The target is the chromosomal replication initiator protein DnaA from Listeria.

Target sequence: MQSIEAIWQEALQVVKKNMSKPSYDTWMKSTTAHSLEGNHFIISAPNNFVRDWLEKSYTQFIATILQEITGNTYDVQFIDGEQEEKFEYVTPKNI

Starting nanobody, numbered sequentially along the chain: DVQLQASGGGSVQAGGSLRLSCVASQNISRFPILGWYRQVPGSQRERVALIIVDKLKYAGSVEGRFTISRDNAKNSIYLQMNNLKPEDSAVYYCRAFGFDTYWGQGTQVTVSS

Co-folded model of the target and the binder:
């Protein structure tokens, strides 16, 4: 069984053929496979702009590519890899 | 709009060979995934052989017996099927996939014991 990163790198070669080099470099080049949880294939984007664009524009295309590469059907999700887990501290405003 | 015309199916005895052809109305080099799929009645369409960019992939049941190839100058995709088995009987569909997906109309392959 291929690693999730090896699967993702193969998927990126398919995407690269379907985009101009500037578009690929802007939107896809810096993405990585984050995790596979059941049938949820999670992709880390370098920032929230790339995550949002991928989610809106590429979810179905990527899901189909992953199905063709692996033979499995995945629910594809994108996350912002720069986003730290931030605690929402309750900061006293009146102190 | 891309049209795919599949041909080359037929009836053959087990152990025989067939060559499927799929001719596209447009340049196939623009598609990152080209391939052949098959379907028997009552089952899902399954992958048989793919060209994924520069890599060839085969279903385990056909590896060593089937060979996918392409001819960009003729806008054509081929499936050479050797040592055919009754289990290979199906309707075979060619596909070109990128942002859009296009399917051929199918060609029947029937392998008798």
């Amino acid at each position: 069984m291929q690693s999730i990163e090896a699967i993702w790198q193969e998927a990126l070669q398919v995407v690269k053929k379907n985009m101009s080099k500037p578009s690929y470099d802007t939107w896809m080049k810096s993405t990585t496979a984050h995790s596979l949880e059941g049938n949820h294939f999670i992709i880390s984007a370098p920032n929230n702009f790339v995550r949002d664009w991928l989610e809106k524009s590429y979810t179905q295309f990527i899901a189909t590519i992953l199905q063709e590469i692996t033979g499995n059907t995945y629910d594809v999700q994108f996350i912002d890899g720069e986003q730290e887990e931030k605690f929402e501290y309750v900061t006293p405003k009146n102190i | 709009d891309v049209q795919l015309q599949a041909s080359g199916g037929g009836s053959v005895q087990a152990g025989g060979s067939l060559r499927l052809s799929c001719v596209a109305s447009q340049n196939i080099s623009r598609f990152p995934i080209l391939g052949w799929y098959r379907q028997v009645p009552g089952s899902q369409r399954e992958r048989v052989a793919l060209i994924i960019v520069d890599k060839l992939k085969y279903a385990g049941s056909v590896e060593g017996r089937f060979t996918i190839s392409r001819d960009n100058a003729k806008n054509s995709i081929y499936l050479q099927m050797n040592n055919l088995k009754p289990e290979d009987s199906a309707v075979y569909y060619c596909r070109a996939f990128g942002f859009d997906t296009y399917w051929g109309q199918g060609t029947q392959v029937t392998v008798s014991s």

All structures and binding effects described here are predicted by computation, not measured.

## Step 1: position 97

What does F97→I in the nanobody's CDR3 do? Predicted binding is greatly improved, and this design becomes the incumbent, the best so far. The starting nanobody has no reliable modelled placement on the target, whereas the variant settles with I97 against target T64 and E68. A compact, branched side chain may suit this helical surface better than a ring, though there are no earlier contacts to compare.

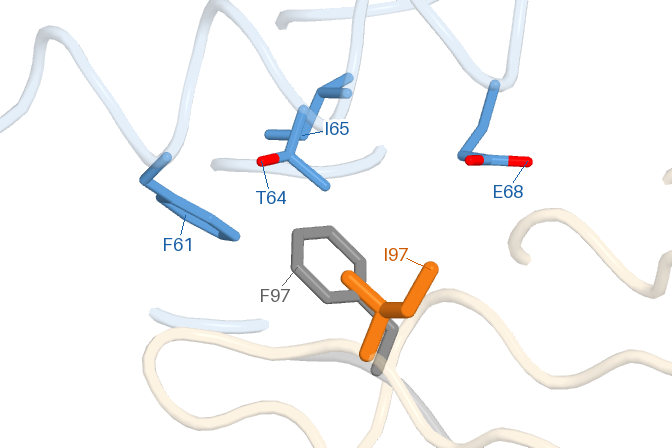
F97→I near target F61, T64, I65 and E68, with the old side chain gray, the new one orange and target residues blue. Dashes in these pictures mark polar contacts in a single prediction; the text goes by what most predictions agree on, which may be fewer bonds.

## Step 2: positions 29, 98 and 99

How does S29→F + G98→D + F99→Y fare? Computed binding goes up, and all three edits are carried forward. In CDR1, S29 only grazes target K17, while F29 hydrogen-bonds to it through the backbone. In CDR3, position 98 stays at the fringe of target N18 and F61. Y99 keeps phenylalanine's contacts with target Y58 and F61, and adds a backbone hydrogen bond to N18, contact with S57 and a hydrogen bond to the S57 backbone. Tyrosine's hydroxyl plausibly helps, but the edits share the credit.

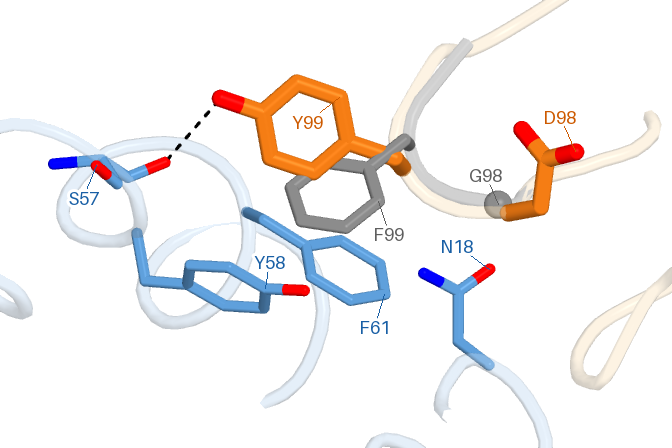
F99→Y and G98→D beside target N18, S57, Y58 and F61.

## Step 3: position 99

What happens with Y99→L? It scores below the incumbent. Leucine still meets target Y58 and F61 but gives up tyrosine's interactions with N18 and S57, and binder R47 and I97 no longer rest against target E68. An aliphatic side chain seems a poorer partner for this aromatic patch.

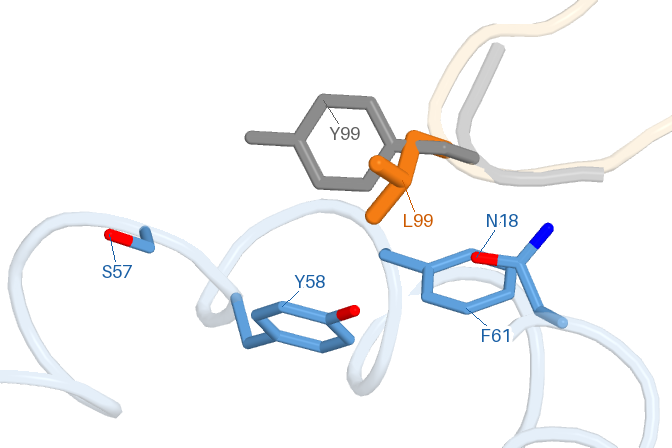
Y99→L with target N18, S57, Y58 and F61.

## Step 4: positions 32, 53 and 99

What comes of P32→V + V53→L + Y99→P? The variant is predicted to bind far worse. V32 in CDR1 adds target F61 to proline's contacts with V14 and K17, and L53 in CDR2 extends from target V14 to Q13 and K17. P99 touches target N18 and F61 but loses S57, Y58 and tyrosine's hydrogen bonds. Binder I33 also leaves target V14, and I97 leaves E68. Proline, with no aromatic ring or backbone NH, is a likely but unproven cause.

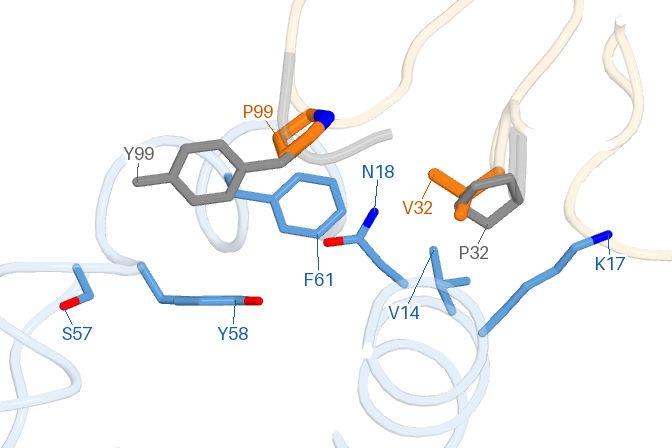
Y99→P and P32→V among target V14, K17, N18, S57, Y58 and F61.

## Step 5: positions 32, 95 and 98

Where does P32→K + R95→Q + D98→Y lead? Computed binding goes down sharply, and the model cannot place the nanobody with confidence. In the incumbent, P32 lies against target V14 and K17, R95 in CDR3 forms a salt bridge with target E68, and D98 is peripheral. Putting lysine near K17 and removing E68's charged partner could both hurt, but their effects cannot be separated here.

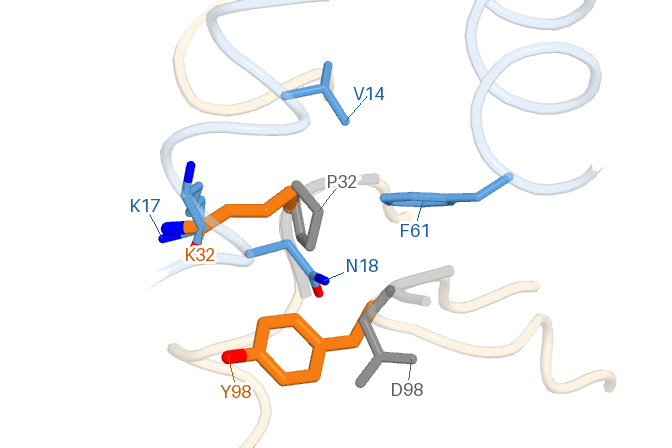
P32→K and D98→Y overlaid on the incumbent's pose, near target V14, K17, N18 and F61.

## Step 6: positions 33, 52 and 95

What is the effect of I33→Q + I52→L + R95→T? It underperforms heavily in silico, with no dependable binding geometry. The incumbent's I33 in CDR1 sits against target V14, I65 and E68, and its I52 in CDR2 meets target I69. The edits make a largely hydrophobic contact polar, reshape another and remove the charge that pairs R95 with E68. Any of these might contribute.

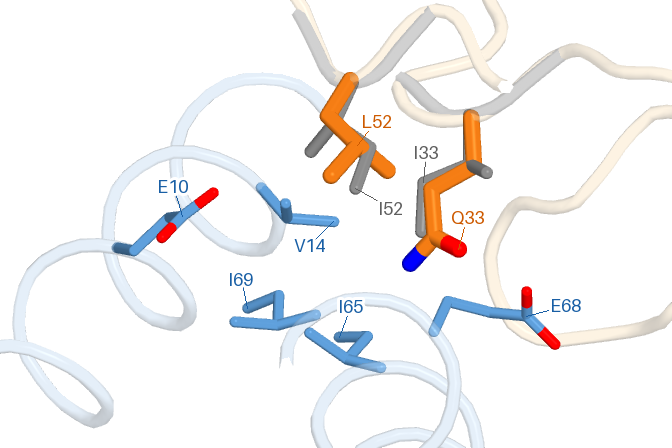
I33→Q and I52→L overlaid on the incumbent's pose, with target E10, V14, I65, E68 and I69.

## Step 7: position 97

What does I97→F do on the current background? Predicted binding is reduced. The ring contacts target F61, T64 and I65, whereas isoleucine contacts T64 and E68. The backbone hydrogen bond to target N18 also shifts from binder Y99 to D98, suggesting that the loop adjusts around the bulkier residue. As in step 1, isoleucine is favored.

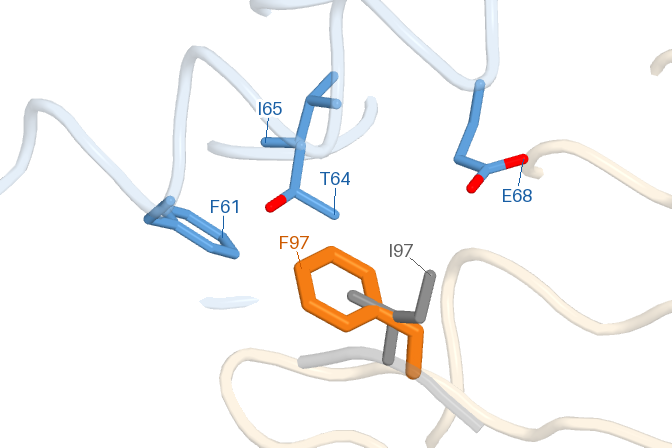
I97→F beside target F61, T64, I65 and E68.

## Step 8: position 97

And what about I97→V? This variant scores far below the incumbent. Valine keeps isoleucine's branching but is a carbon shorter, and it only brushes target F61 and T64 instead of lying against T64 and E68. The position appears to need isoleucine's reach.

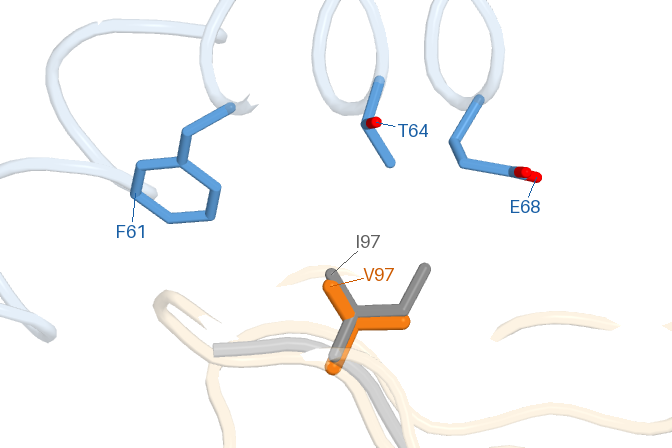
I97→V near target F61, T64 and E68.

## Step 9: positions 32, 56 and 99

How does P32→V + L56→I + Y99→F compare? Predicted binding is essentially unchanged, so the incumbent stays. F99 keeps target Y58 and F61 but drops the interactions with N18 and S57, while V32 adds N18 and F61 to its contacts with target V14 and K17. Position 56 in CDR2 makes no lasting contact either way. Binder V53 gains target K17, while I33 loses V14 and I97 loses E68. The ring at 99 may matter more than the hydrogen bonds, or the new contacts may offset their loss.

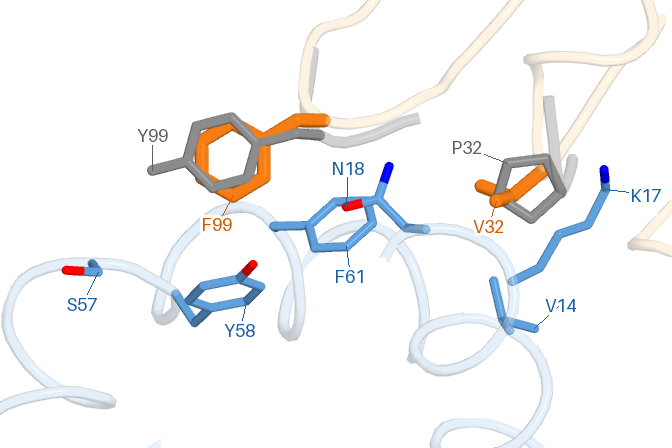
Y99→F and P32→V with target V14, K17, N18, S57, Y58 and F61.

## Step 10: positions 31, 53 and 57

What follows from F31→E + V53→L + K57→V? Predicted binding is greatly reduced, and the nanobody's placement becomes uncertain. In the incumbent, F31 in CDR1 skims target K17 and V53 meets target V14. Binder K57 in CDR2 forms a salt bridge with target E10 and a hydrogen bond to the backbone of I69. Valine's side chain can do neither, which may explain the drop, though the other edits could contribute.

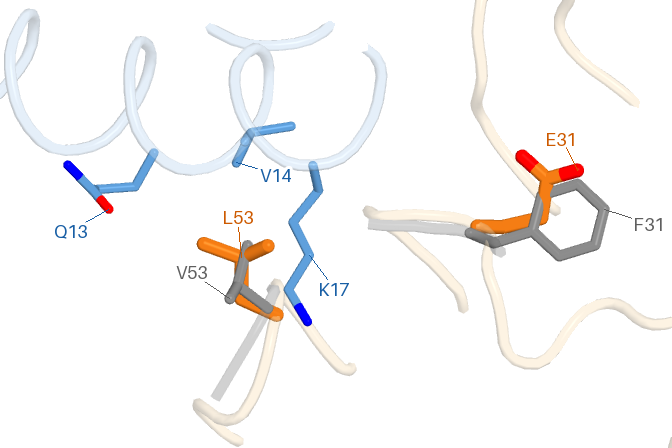
V53→L and F31→E beside target Q13, V14 and K17.

## Step 11: position 95

What does R95→Q do alone? Computed binding goes down. Arginine's salt bridge with target E68 gives way to a glancing contact, and binder Y99 loses its backbone hydrogen bond to target N18. Glutamine is shorter and neutral, so the position probably needs a long, positive side chain.

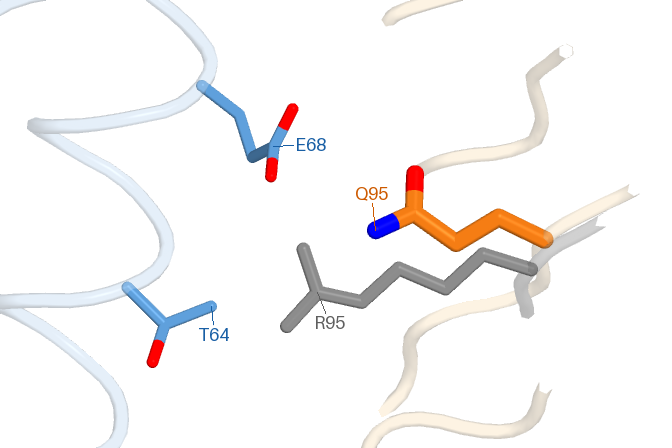
R95→Q near target T64 and E68.

## Step 12: positions 50, 53 and 101

What results from L50→R + V53→L + T101→S? It outperforms the incumbent in silico and replaces it. In CDR2, L50 simply rests against target E68, whereas R50 forms a salt bridge with it and hydrogen-bonds to its backbone. L53 spans target Q13, V14 and K17, where valine reaches only V14. Position 101 in CDR3 has no stable contact before or after. Binder I52 also gains target E68, and framework R47 meets target G71, hydrogen-bonding to its backbone. Better charge pairing and fuller packing are plausible reasons, but no edit is isolated.

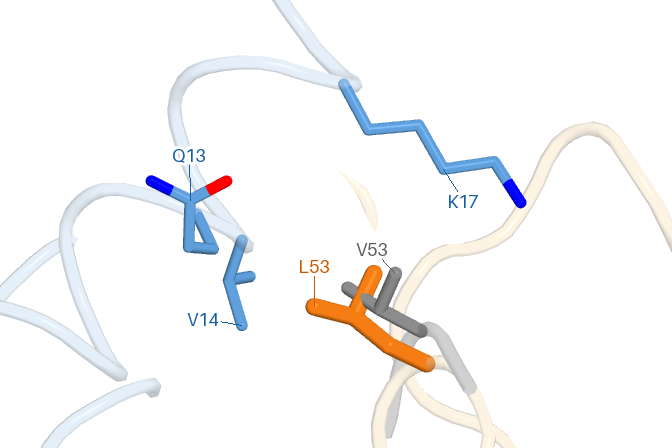
V53→L with target Q13, V14 and K17.

## Step 13: positions 29, 52 and 57

How does F29→L + I52→V + K57→R turn out? It is predicted to bind much worse. L29 retains the backbone hydrogen bond to target K17. Binder R57 keeps lysine's bonds to target E10 and I69 and also leans on I69, while P32 gains target N18. But V52 only skirts target E10, V14, E68 and I69, where isoleucine sits firmly against the last two. That looser fit is the clearest suspect, though untested alone.

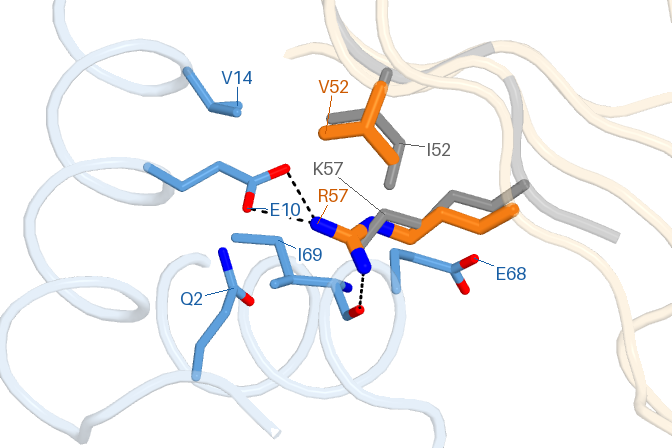
K57→R and I52→V among target Q2, E10, V14, E68 and I69.

## Step 14: position 97

What changes with I97→L? The variant underperforms in silico. Leucine keeps target T64 but loses E68, and binder I33 loses target I65. Since leucine and isoleucine are the same size, the position of the branch seems to matter too.

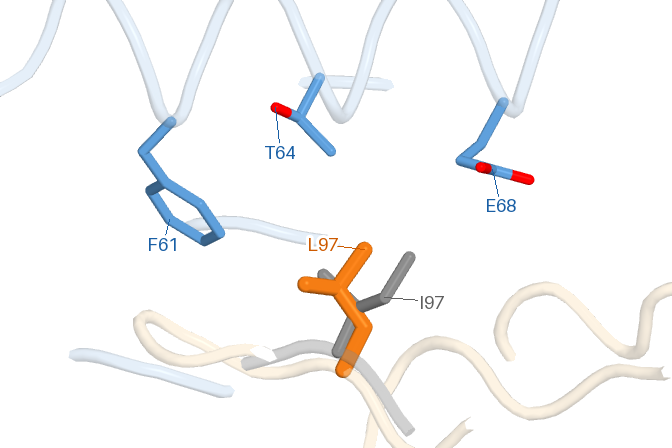
I97→L beside target F61, T64 and E68.

## Step 15: position 99

What does Y99→L do in the present incumbent? Predicted binding is reduced, as in step 3. Leucine preserves contact with target Y58 and F61 but not the hydrogen bonds to N18 and S57. The phenylalanine variant in step 9 also lacks those bonds yet holds level, so the missing ring may be part of the cost.

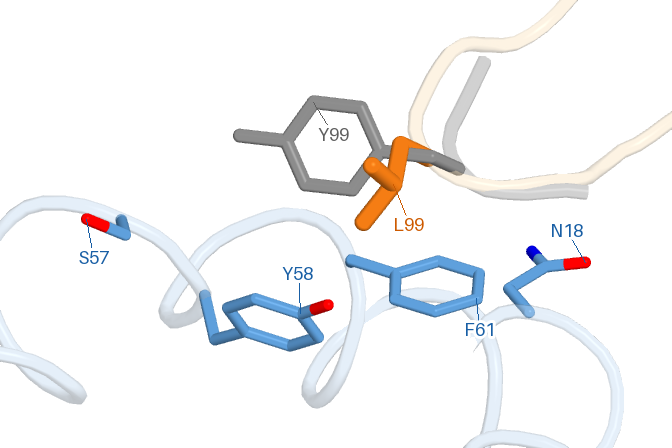
Y99→L near target N18, S57, Y58 and F61.

## Step 16: positions 30, 52 and 97

What happens under R30→Q + I52→H + I97→H? Computed binding falls steeply, and no trustworthy pose emerges. The incumbent's R30 in CDR1 hardly meets target K17, but I52 lies against target E68 and I69, and I97 against T64 and E68. Flat, polar histidines probably fit poorly in place of these isoleucines, though no single edit can be blamed.

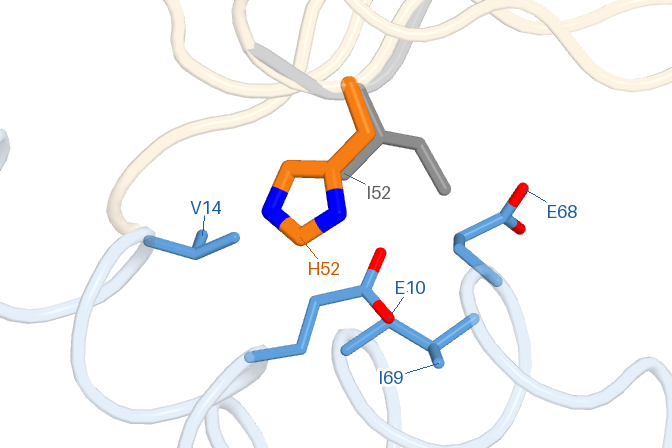
I52→H overlaid on the incumbent's pose, with target E10, V14, E68 and I69.

## Step 17: positions 31, 53 and 99

How does F31→G + L53→W + Y99→D perform? It scores far below the incumbent and cannot be positioned reliably. Tryptophan may crowd the place where L53 meets target Q13, V14 and K17, and aspartate puts a charge where Y99's ring meets target Y58 and F61. F31 has little contact with target K17, but glycine could loosen CDR1. These explanations remain conjecture.

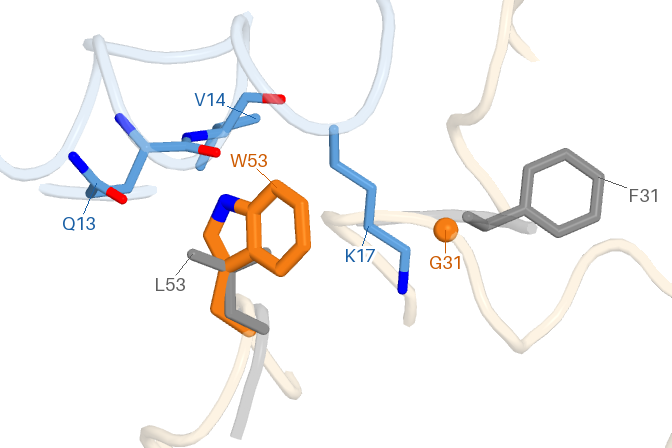
L53→W and F31→G overlaid on the incumbent's pose, beside target Q13, V14 and K17.

## Step 18: positions 50, 95 and 98

What does R50→Y + R95→S + D98→M bring? The variant is predicted to bind far worse, with its orientation unresolved. The edits remove both arginines that form salt bridges with target E68, while the replaced D98 only grazes target N18 and F61. Losing that charge pairing is the likeliest explanation, consistent with step 11.

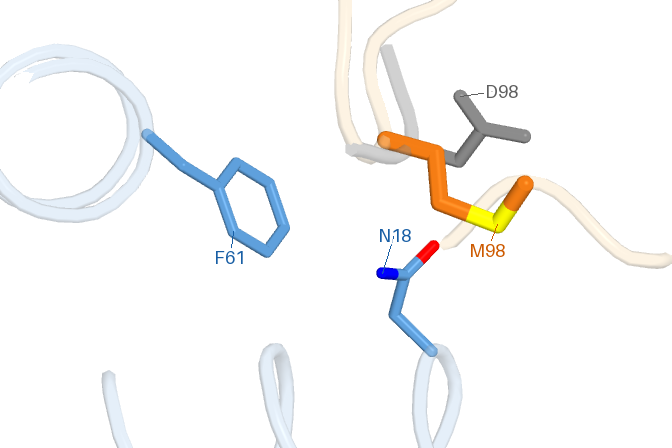
D98→M overlaid on the incumbent's pose, near target N18 and F61.

## What this target wants

The best design overall comes from step 12 and carries S29→F + L50→R + V53→L + F97→I + G98→D + F99→Y + T101→S. It is predicted to bind far better than the starting nanobody, with a confidently modelled interface.

Final sequence: DVQLQASGGGSVQAGGSLRLSCVASQNIFRFPILGWYRQVPGSQRERVARIILDKLKYAGSVEGRFTISRDNAKNSIYLQMNNLKPEDSAVYYCRAIDYDSYWGQGTQVTVSS

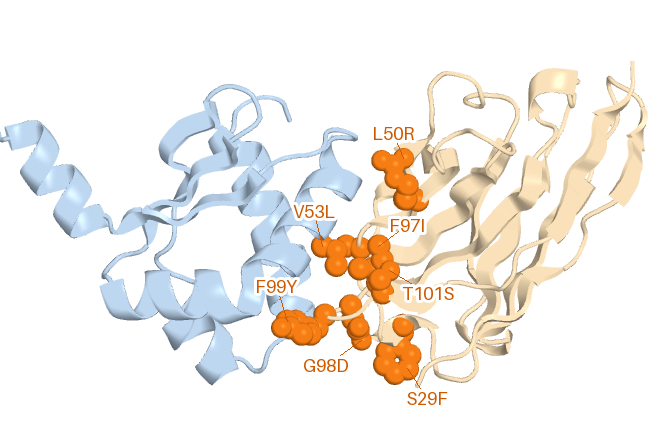
The final complex, with the target pale blue, the binder pale orange and side chains that differ from the start as orange spheres.

The predictions favor positive partners for the target's acidic residues. Target E68 is the hub, forming salt bridges with binder R50 and R95 and a hydrogen bond with framework Y37, while R47 contacts it and reaches target G71. Binder K57 pairs with target E10 and the I69 backbone.

They also favor well-fitted hydrophobic side chains along the target helices. Isoleucine at binder position 97, against target T64 and E68, does better than phenylalanine, leucine or valine. Binder P32, I33, I52 and L53 cover the surface around target V14, K17, I65 and I69, though the evidence for them comes from combined edits. Position 99 appears to want an aromatic ring against target Y58 and F61, with Y99 also hydrogen-bonding to N18 and S57. Binder F29 holds target K17 through a backbone hydrogen bond.

The predictions argue against neutralizing R95, reshaping I97 or putting leucine at 99. More tentatively, they disfavor shortening I52, removing the charge at 50 or 57, and placing polar residues at the hydrophobic contacts.